Notes on designing a minibinder against a bacterial glutathione S-transferase

The target is a bacterial glutathione S-transferase, or possibly one domain of it. Enzymes of this family typically join glutathione to reactive compounds. Every structure and every binding outcome below was computed, and none was measured in a laboratory.

Target sequence: MIAPRLEDCVNDLCPITRRPVSPDALTYYKGKVVGFADRQARDTFLAAMLAFETAIQPPPEVRYSMPLKKRQKELEAA

The binder is a 74-residue minibinder built mainly from helices.

Starting design: DSEYSIMEVAKAILRVGELIAEKSDDPELKEAVRKFRRVVNELRNGEPDAEDEEKIKELAKKVWRLFLKILGLD

Predicted complex (target, then binder):
């Protein structure tokens, strides 16, 4: 519910562009405020984070609801 | 079946890694990104084996961890 604030941002420069962080391009990540130079840079980072969490290191909830049934069905088909 | 193939995931992470590594002075990140790019480029016709997938996941985790270290989130 609390909007992220530039004062709380952990980085001064956008890691993607090395330009100053914009208050319009902030996001929460791992309980901290992370910032980017523009919304395009932020969205590029978020897309990679989603891909990483979806296929490489999924959150625990995905573990419980989906992989177990898919694994069983796959083994039976083989 | 799955929304993303492992190759599409690897390309997405590599794109961000290359952008950050180009602007960063961190030699560990630059090397990790170079290794990751090489493996992604060497994959056969887009059909990685289980060993290839495991290697991709390991390199992607390393690149991602180095991103977080640069941001001070490690």
């Amino acid at each position: 519910m609390i909007a992220p604030r530039l004062e709380d941002c952990v980085n001064d420069l956008c890691p993607i562009t090395r330009r100053p962080v914009s208050p319009d391009a902030l996001t929460y990540y791992k309980g901290k405020v992370v910032g980017f130079a523009d919304r395009q840079a932020r969205d590029t980072f978020l897309a990679a984070m989603l891909a990483f969490e979806t296929a490489i290191q999924p959150p625990p909830e995905v573990r419980y609801s989906m992989p177990l049934k898919k694994r069983q069905k796959e083994l039976e088909a083989a | 079946d799955s929304e993303y193939s492992i190759m599409e995931v690897a390309k997405a992470i590599l794109r961000v890694g290359e952008l950050i590594a180009e602007k960063s002075d961190d030699p560990e990140l630059k090397e990790a990104v170079r290794k990751f790019r090489r493996v992604v480029n060497e994959l056969r016709n887009g059909e990685p084996d289980a060993e290839d997938e495991e290697k991709i996941k390991e390199l992607a985790k390393k690149v991602w961890r180095l991103f977080l270290k640069i941001l001070g989130l490690d």

In the starting model, helices 1 and 3 of the binder lay against three parts of the target: a helical stretch from T44 to I56, a strand region around Y29 to V34, and a loop from N11 to R18. From helix 1, V9, I13 and V16 faced the target helices, while L19, I20 and K23 reached the loop. From helix 3, K57 and K61 sat near F52 and I56. W64 lay among Y29, F45, A48, M49 and F52, with a hydrogen bond to Y29. Further along, L68 met Y29, L71 met N11 and P15, and L73 covered the strand. Each variant below was built on the incumbent, meaning the best design so far by the score.

1. The first variant carried a single substitution, F67I, on helix 3. It was superior to the starting design by the score and became the incumbent. F67 had made no steady contact with the target, and I67 only grazed target F45. The neighbouring L71 also gained contact with F45. A smaller side chain at the edge may have let L71 settle closer, though the contact changes are modest.

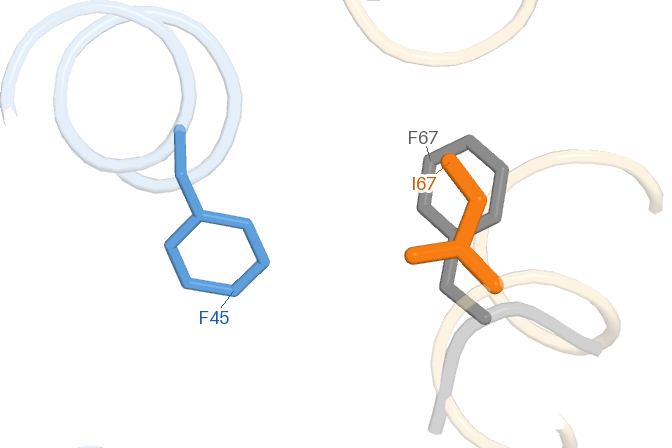
Close-up of F67I near target F45, with the old side chain in gray, the new one in orange and the target in blue. These views use one predicted model apiece and draw its polar contacts as dashes; the text goes by what most predictions agree on, which may be fewer bonds.

2. The next variant combined K23L on helix 1 with K57N on helix 3. By the score it was inferior, so the incumbent was kept. L23 still touched target T17 and R18, and N57 still touched I56. Elsewhere, Y4 gained A51 while L71 lost N11. Leucine cannot offer the polar group that lysine had brought to this loop, which may have counted against it, but the pair was tested together and neither change can be blamed alone.

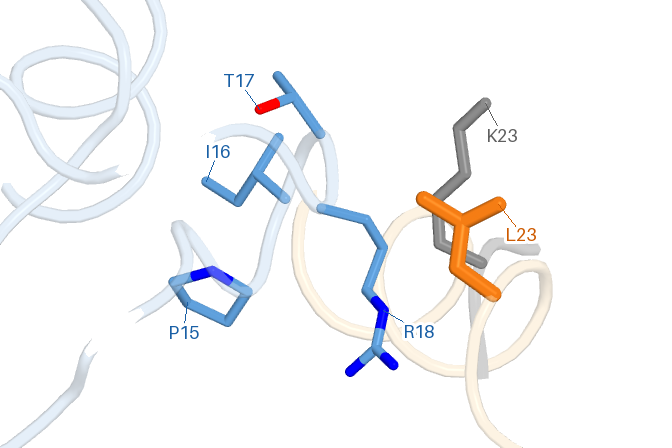
Close-up of K23L beside target residues P15, I16, T17 and R18.

3. I13P/W64E changed one residue on each of the two contacting helices. The result was inferior by the score, and the incumbent stood. W64 had touched five target residues and hydrogen-bonded to Y29. E64 kept only F52, formed a hydrogen bond to Q57, and sat close to target E53, which carries the same negative charge. P13 touched A51 and F52, and the whole pose shifted. Repulsion between the two glutamates is a likely contributor, although the proline may have mattered as well.

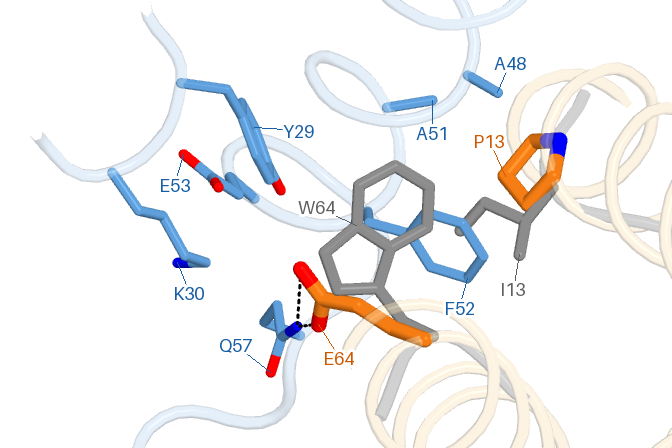
Close-up of W64E and I13P, the old binder laid onto the new pose, with target residues Y29, K30, A48, A51, F52, E53 and Q57.

4. I13M/W64Y altered the same two positions in a different way. This variant was superior by the score and replaced the incumbent. M13 touched target M49 as well as F52. Y64 gave up Y29, F45 and A48 but gained hydrogen bonds to K30 and E53, while still lying against M49 and F52. Y4, V9 and A12 also picked up contacts on the target helices. A plausible reading is that tyrosine suits this spot because it pairs an aromatic ring with a polar hydroxyl, but methionine may deserve part of the credit.

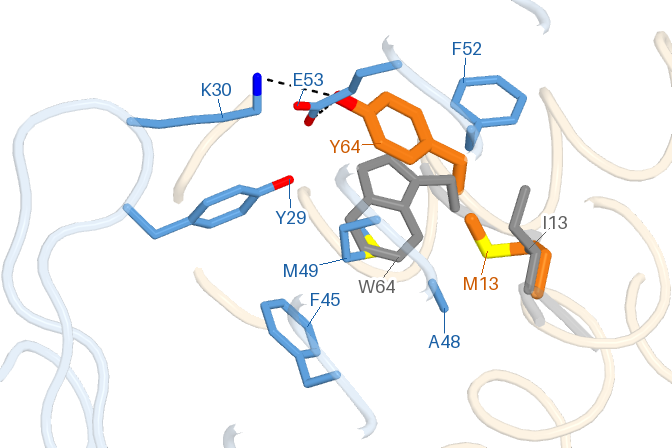
Close-up of W64Y and I13M with target residues Y29, K30, F45, A48, M49, F52 and E53.

5. K57R/Y64F came next, both on helix 3. The variant proved inferior by the score, and the incumbent was retained. F64 kept its contacts with target M49, F52 and E53 but lost both hydrogen bonds, to K30 and E53. R57 no longer rested on I56 and only brushed A55. Removing the tyrosine hydroxyl probably hurt, since the ring itself stayed in place, though K57R remains a possible second cause.

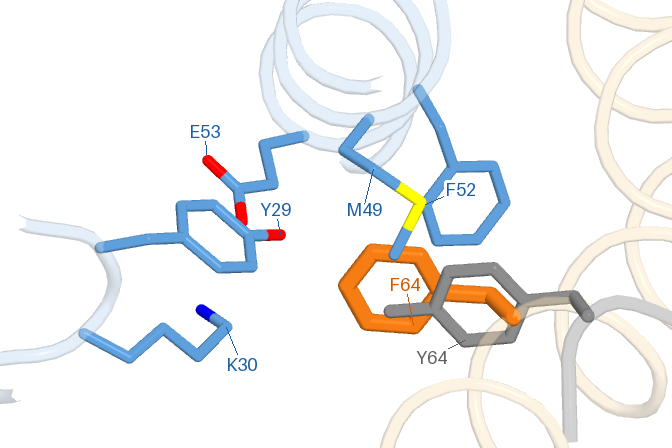
Close-up of Y64F with target residues Y29, K30, M49, F52 and E53.

6. V16I/Y64H/R65L brought three substitutions at once. By the score this variant was level with the incumbent, which was therefore kept. I16 held target T44, F45 and A48 and added the target's own I16. H64 traded the hydrogen bonds to K30 and E53 for one to Y29, and R65, which had only grazed Q57, became a leucine with no steady contact. Histidine is also an aromatic, polar side chain, which may explain why so little was lost.

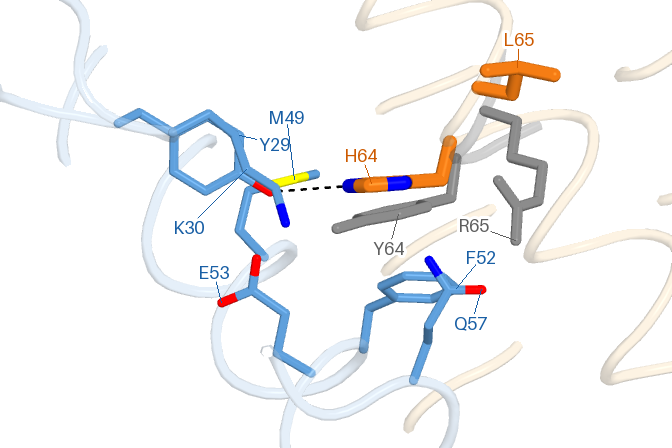
Close-up of Y64H and R65L with target residues Y29, K30, M49, F52, E53 and Q57.

7. M13S/K57R/L68Y also made three changes. It was far inferior by the score, and the incumbent did not move. S13 lost target M49, though its side chain hydrogen-bonded to the backbone of F52. R57 kept I56 and hydrogen-bonded to the backbone of Q57. Y68 kept Y29 and K30 but lost M49. The pose shifted, and Y4, V9 and A12 each lost a helix contact. Serine is small and polar where methionine had filled a greasy surface, a probable part of the problem, but the three effects cannot be separated.

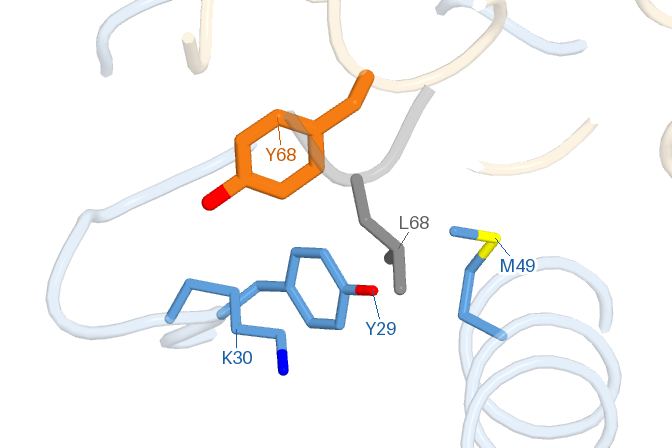
Close-up of L68Y with target residues Y29, K30 and M49.

8. K57L/K61R exchanged two lysines on helix 3. The variant was superior by the score and became the incumbent. L57 gave up target I56 and barely met F52, while R61 stayed against F52 just as K61 had. V9 moved from I56 to A55. These contacts do not account for the gain. One possibility is that an uncharged side chain is better suited to the nonpolar surface near position 57.

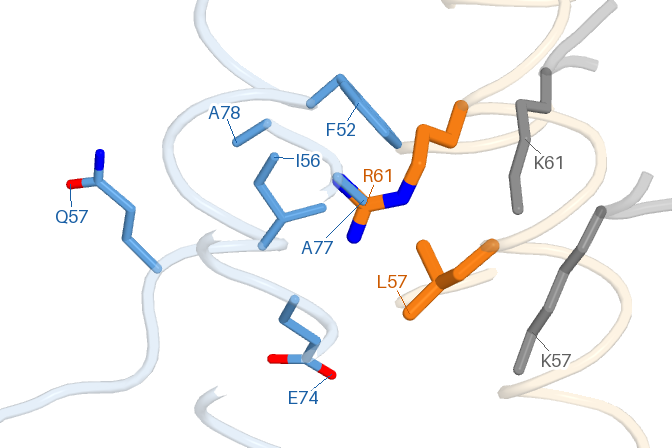
Close-up of K61R and K57L with target residues F52, I56, Q57, E74, A77 and A78.

9. I6A was a lone substitution on helix 1. The score placed it level with the incumbent, which stayed. Neither I6 nor A6 made a steady contact with the target, so a small effect on binding is unsurprising.

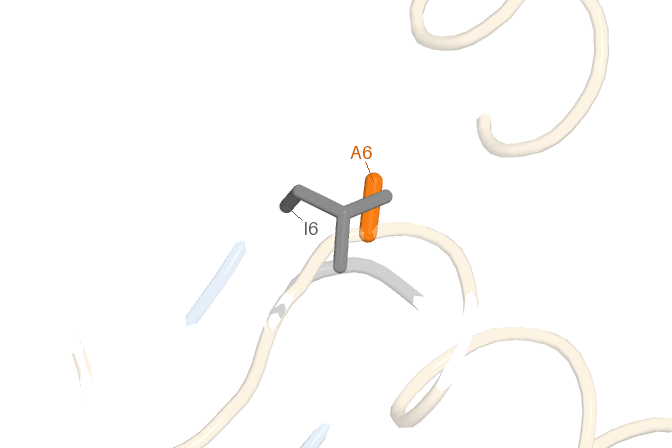
Close-up of I6A, where no target residue is close enough to be drawn.

10. A12K/I20V/K23N placed three substitutions along helix 1. This variant was superior by the score and took over as the incumbent. K12 kept the contact with target A48. V20 kept P15 but let go of I16. N23 still touched T17 and R18, and its side chain gained a hydrogen bond to the backbone of I16. L71 also recovered N11. The new hydrogen bond is a reasonable explanation, since asparagine is polar without adding positive charge beside R18, but the other two changes may have helped.

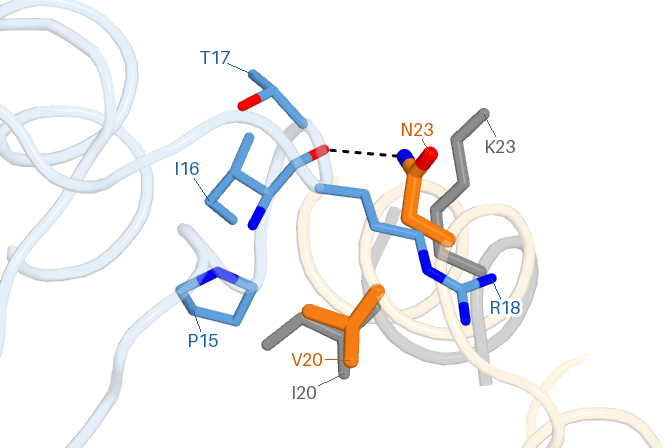
Close-up of K23N and I20V with target residues P15, I16, T17 and R18.

11. Y4E/L19T/A60I changed the leading loop and both contacting helices. It was far inferior by the score, leaving the incumbent in place. E4 scarcely met target A51, where Y4 had rested firmly. T19 still touched I16, and I60 still touched F52. V9, V20 and N23 each lost a contact. Putting more polar groups against nonpolar A51 and I16 probably cost binding, though the share of each substitution is unknown.

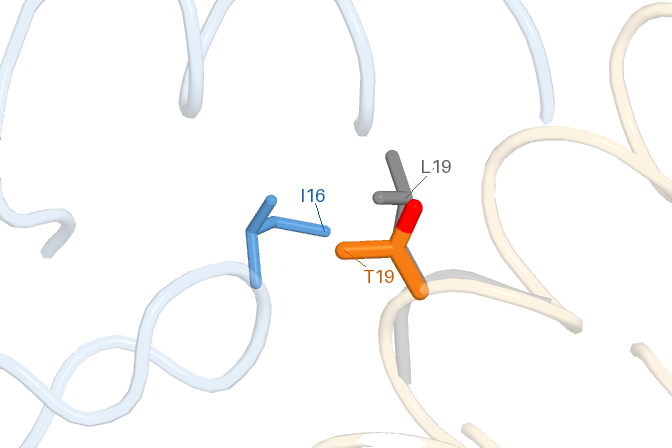
Close-up of L19T beside target I16, with the old binder laid onto the new pose.

12. R15I/D25G removed two charged side chains from the binder. By the score it matched the incumbent, which was kept. R15 had lain against target T44, and D25 had formed a salt bridge with R18. Neither replacement made a steady contact. N23 gained a hydrogen bond to the backbone of P15, while L71 lost N11 and V34. The new contacts may have offset the lost salt bridge, but the model does not settle the point.

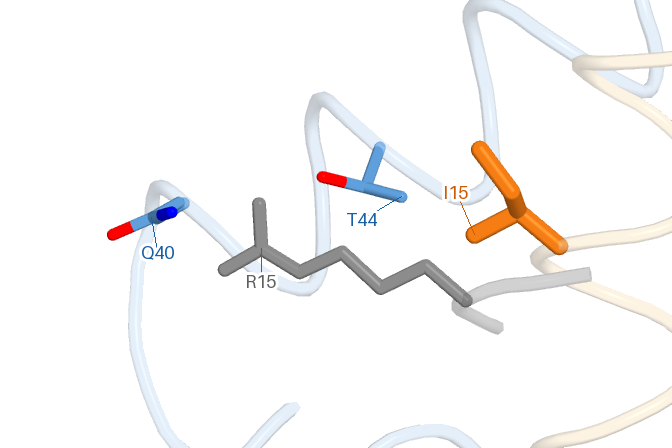
Close-up of R15I with target residues Q40 and T44.

13. Y4F tested the leading loop on its own. The outcome was level by the score, with no change of incumbent. F4 rested on target A51 just as Y4 had. The aromatic ring appears to supply the useful contact here, with the hydroxyl adding little.

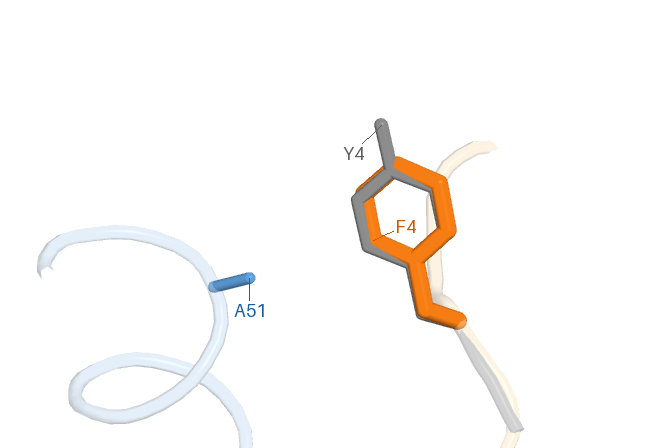
Close-up of Y4F beside target A51.

14. A60S/L68A made two changes on helix 3. This variant was inferior by the score, so the incumbent remained. S60 kept target F52, but A68 lost all of the steady contacts that L68 had made with Y29, K30 and M49. Alanine is probably too short to reach them, although A60S was not tested separately.

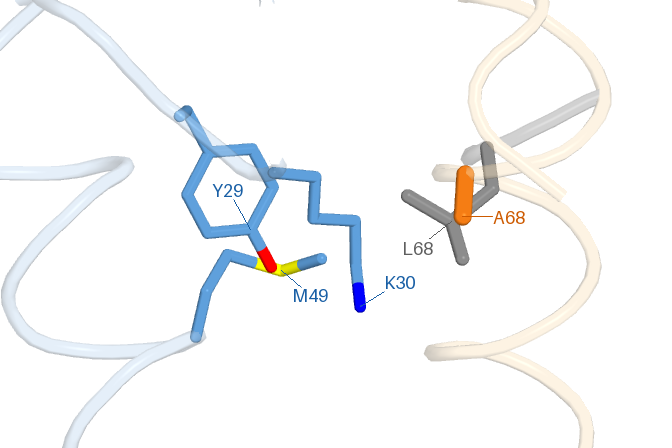
Close-up of L68A with target residues Y29, K30 and M49.

15. R15L/G72Q paired a helix 1 change with one in the closing loop. It came out level with the incumbent by the score, and nothing was carried forward. L15 kept the contact with target T44, while Q72 lost the faint touch that G72 had made on K32. With the main contact at 15 preserved, little change would be expected.

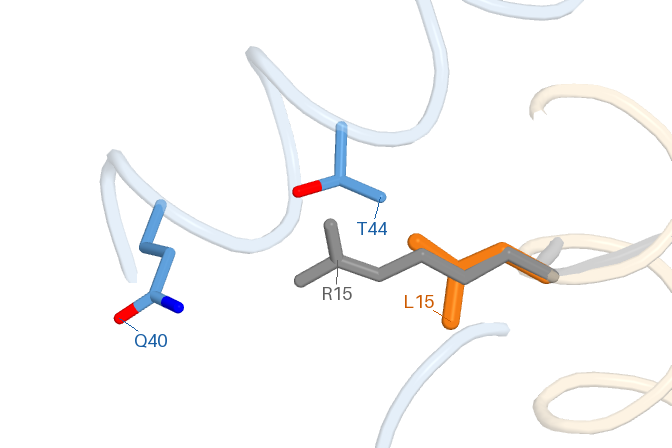
Close-up of R15L with target residues Q40 and T44.

16. L71W was a single substitution near the end of helix 3. It was far inferior by the score, and the incumbent held. W71 kept every contact of L71, with target N11, P15, V34 and F45, and added V10 and F36. Contacts alone would not predict such a drop. The larger side chain may simply crowd a space that leucine fits.

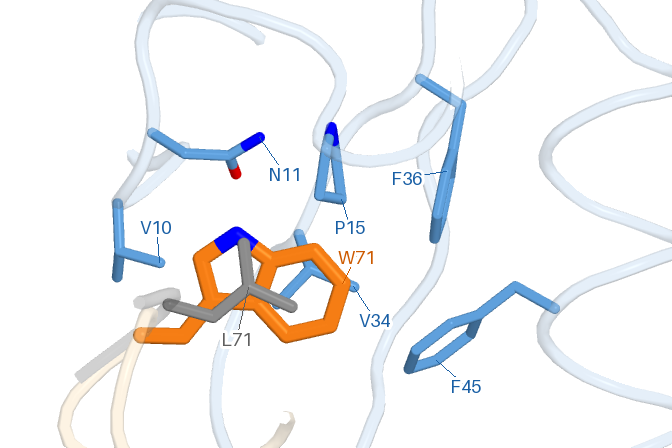
Close-up of L71W with target residues V10, N11, P15, V34, F36 and F45.

17. L19V/A60I shortened one side chain and enlarged another. The variant was far inferior by the score and was not adopted. V19 still touched target I16, and I60 still touched F52. Y4 and L57 gained contacts, while V9, N23 and L71 each lost one. The extra bulk of I60 against F52 may be at fault, but the shorter V19 is an equally open explanation.

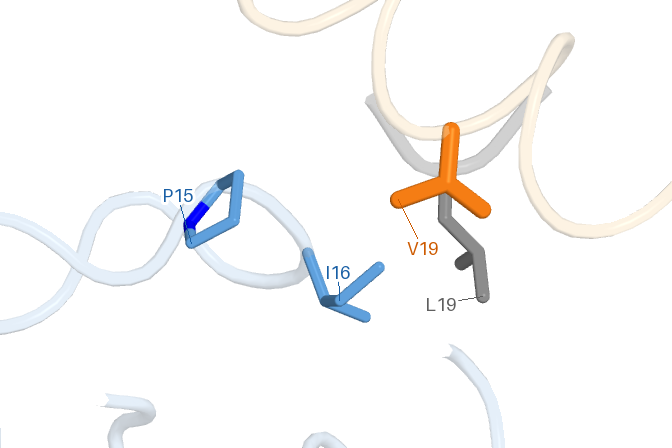
Close-up of L19V with target residues P15 and I16.

18. Y64E isolated a change at the position facing target E53. By the score it was far inferior, and the incumbent was unchanged. E64 kept M49 and F52 but lost the hydrogen bonds to K30 and E53, and its negative charge lay close to that of E53. Like-charge repulsion together with the lost hydrogen bonds is the likely reason, and here no second substitution clouds the comparison.

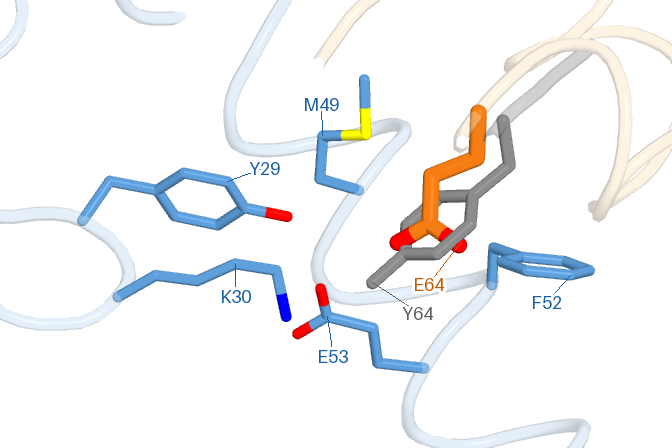
Close-up of Y64E with target residues Y29, K30, M49, F52 and E53.

The best design overall was the variant from paragraph 10. It carries F67I, I13M, W64Y, K57L, K61R, A12K, I20V and K23N, and is far superior to the starting design by the score.

Final design: DSEYSIMEVAKKMLRVGELVAENSDDPELKEAVRKFRRVVNELRNGEPDAEDEEKILELARKVYRLILKILGLD

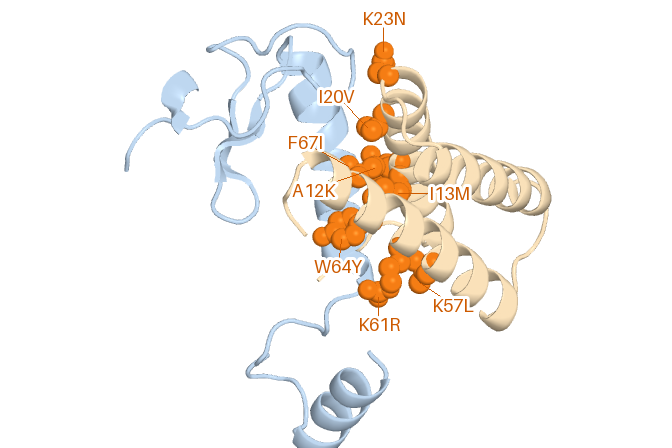
The whole final complex, target in pale blue and binder in pale orange, with the side chains that differ from the start shown as orange spheres.

What does this target want from a binder? The predictions favor a greasy face on helix 1 against the target helix from T44 to I56, with V9, M13 and V16 in contact. Position 13 did well as methionine, while serine and proline appeared only in losing combinations. At position 4 an aromatic ring over A51 is favored, with or without its hydroxyl.

Position 64 gives the clearest lesson. It faces M49, F52, K30 and E53, and the predictions favor an aromatic side chain that can also hydrogen-bond. Tyrosine served well, and histidine held level in company. Glutamate should be avoided beside E53.

Near the loop from N11 to R18, the predictions favor leucine at 19 and 71, and a polar, uncharged asparagine at 23. Tryptophan at 71 is disfavored despite its added contacts. Leucine at 68 is also favored, to cover Y29, K30 and M49. Alanine and tyrosine there both fell short, though always alongside other changes. Isoleucine at 60 is best treated with caution, since both variants carrying it also altered L19.

Positions 6 and 15 look tolerant, and so offer room for adjustments made for other reasons.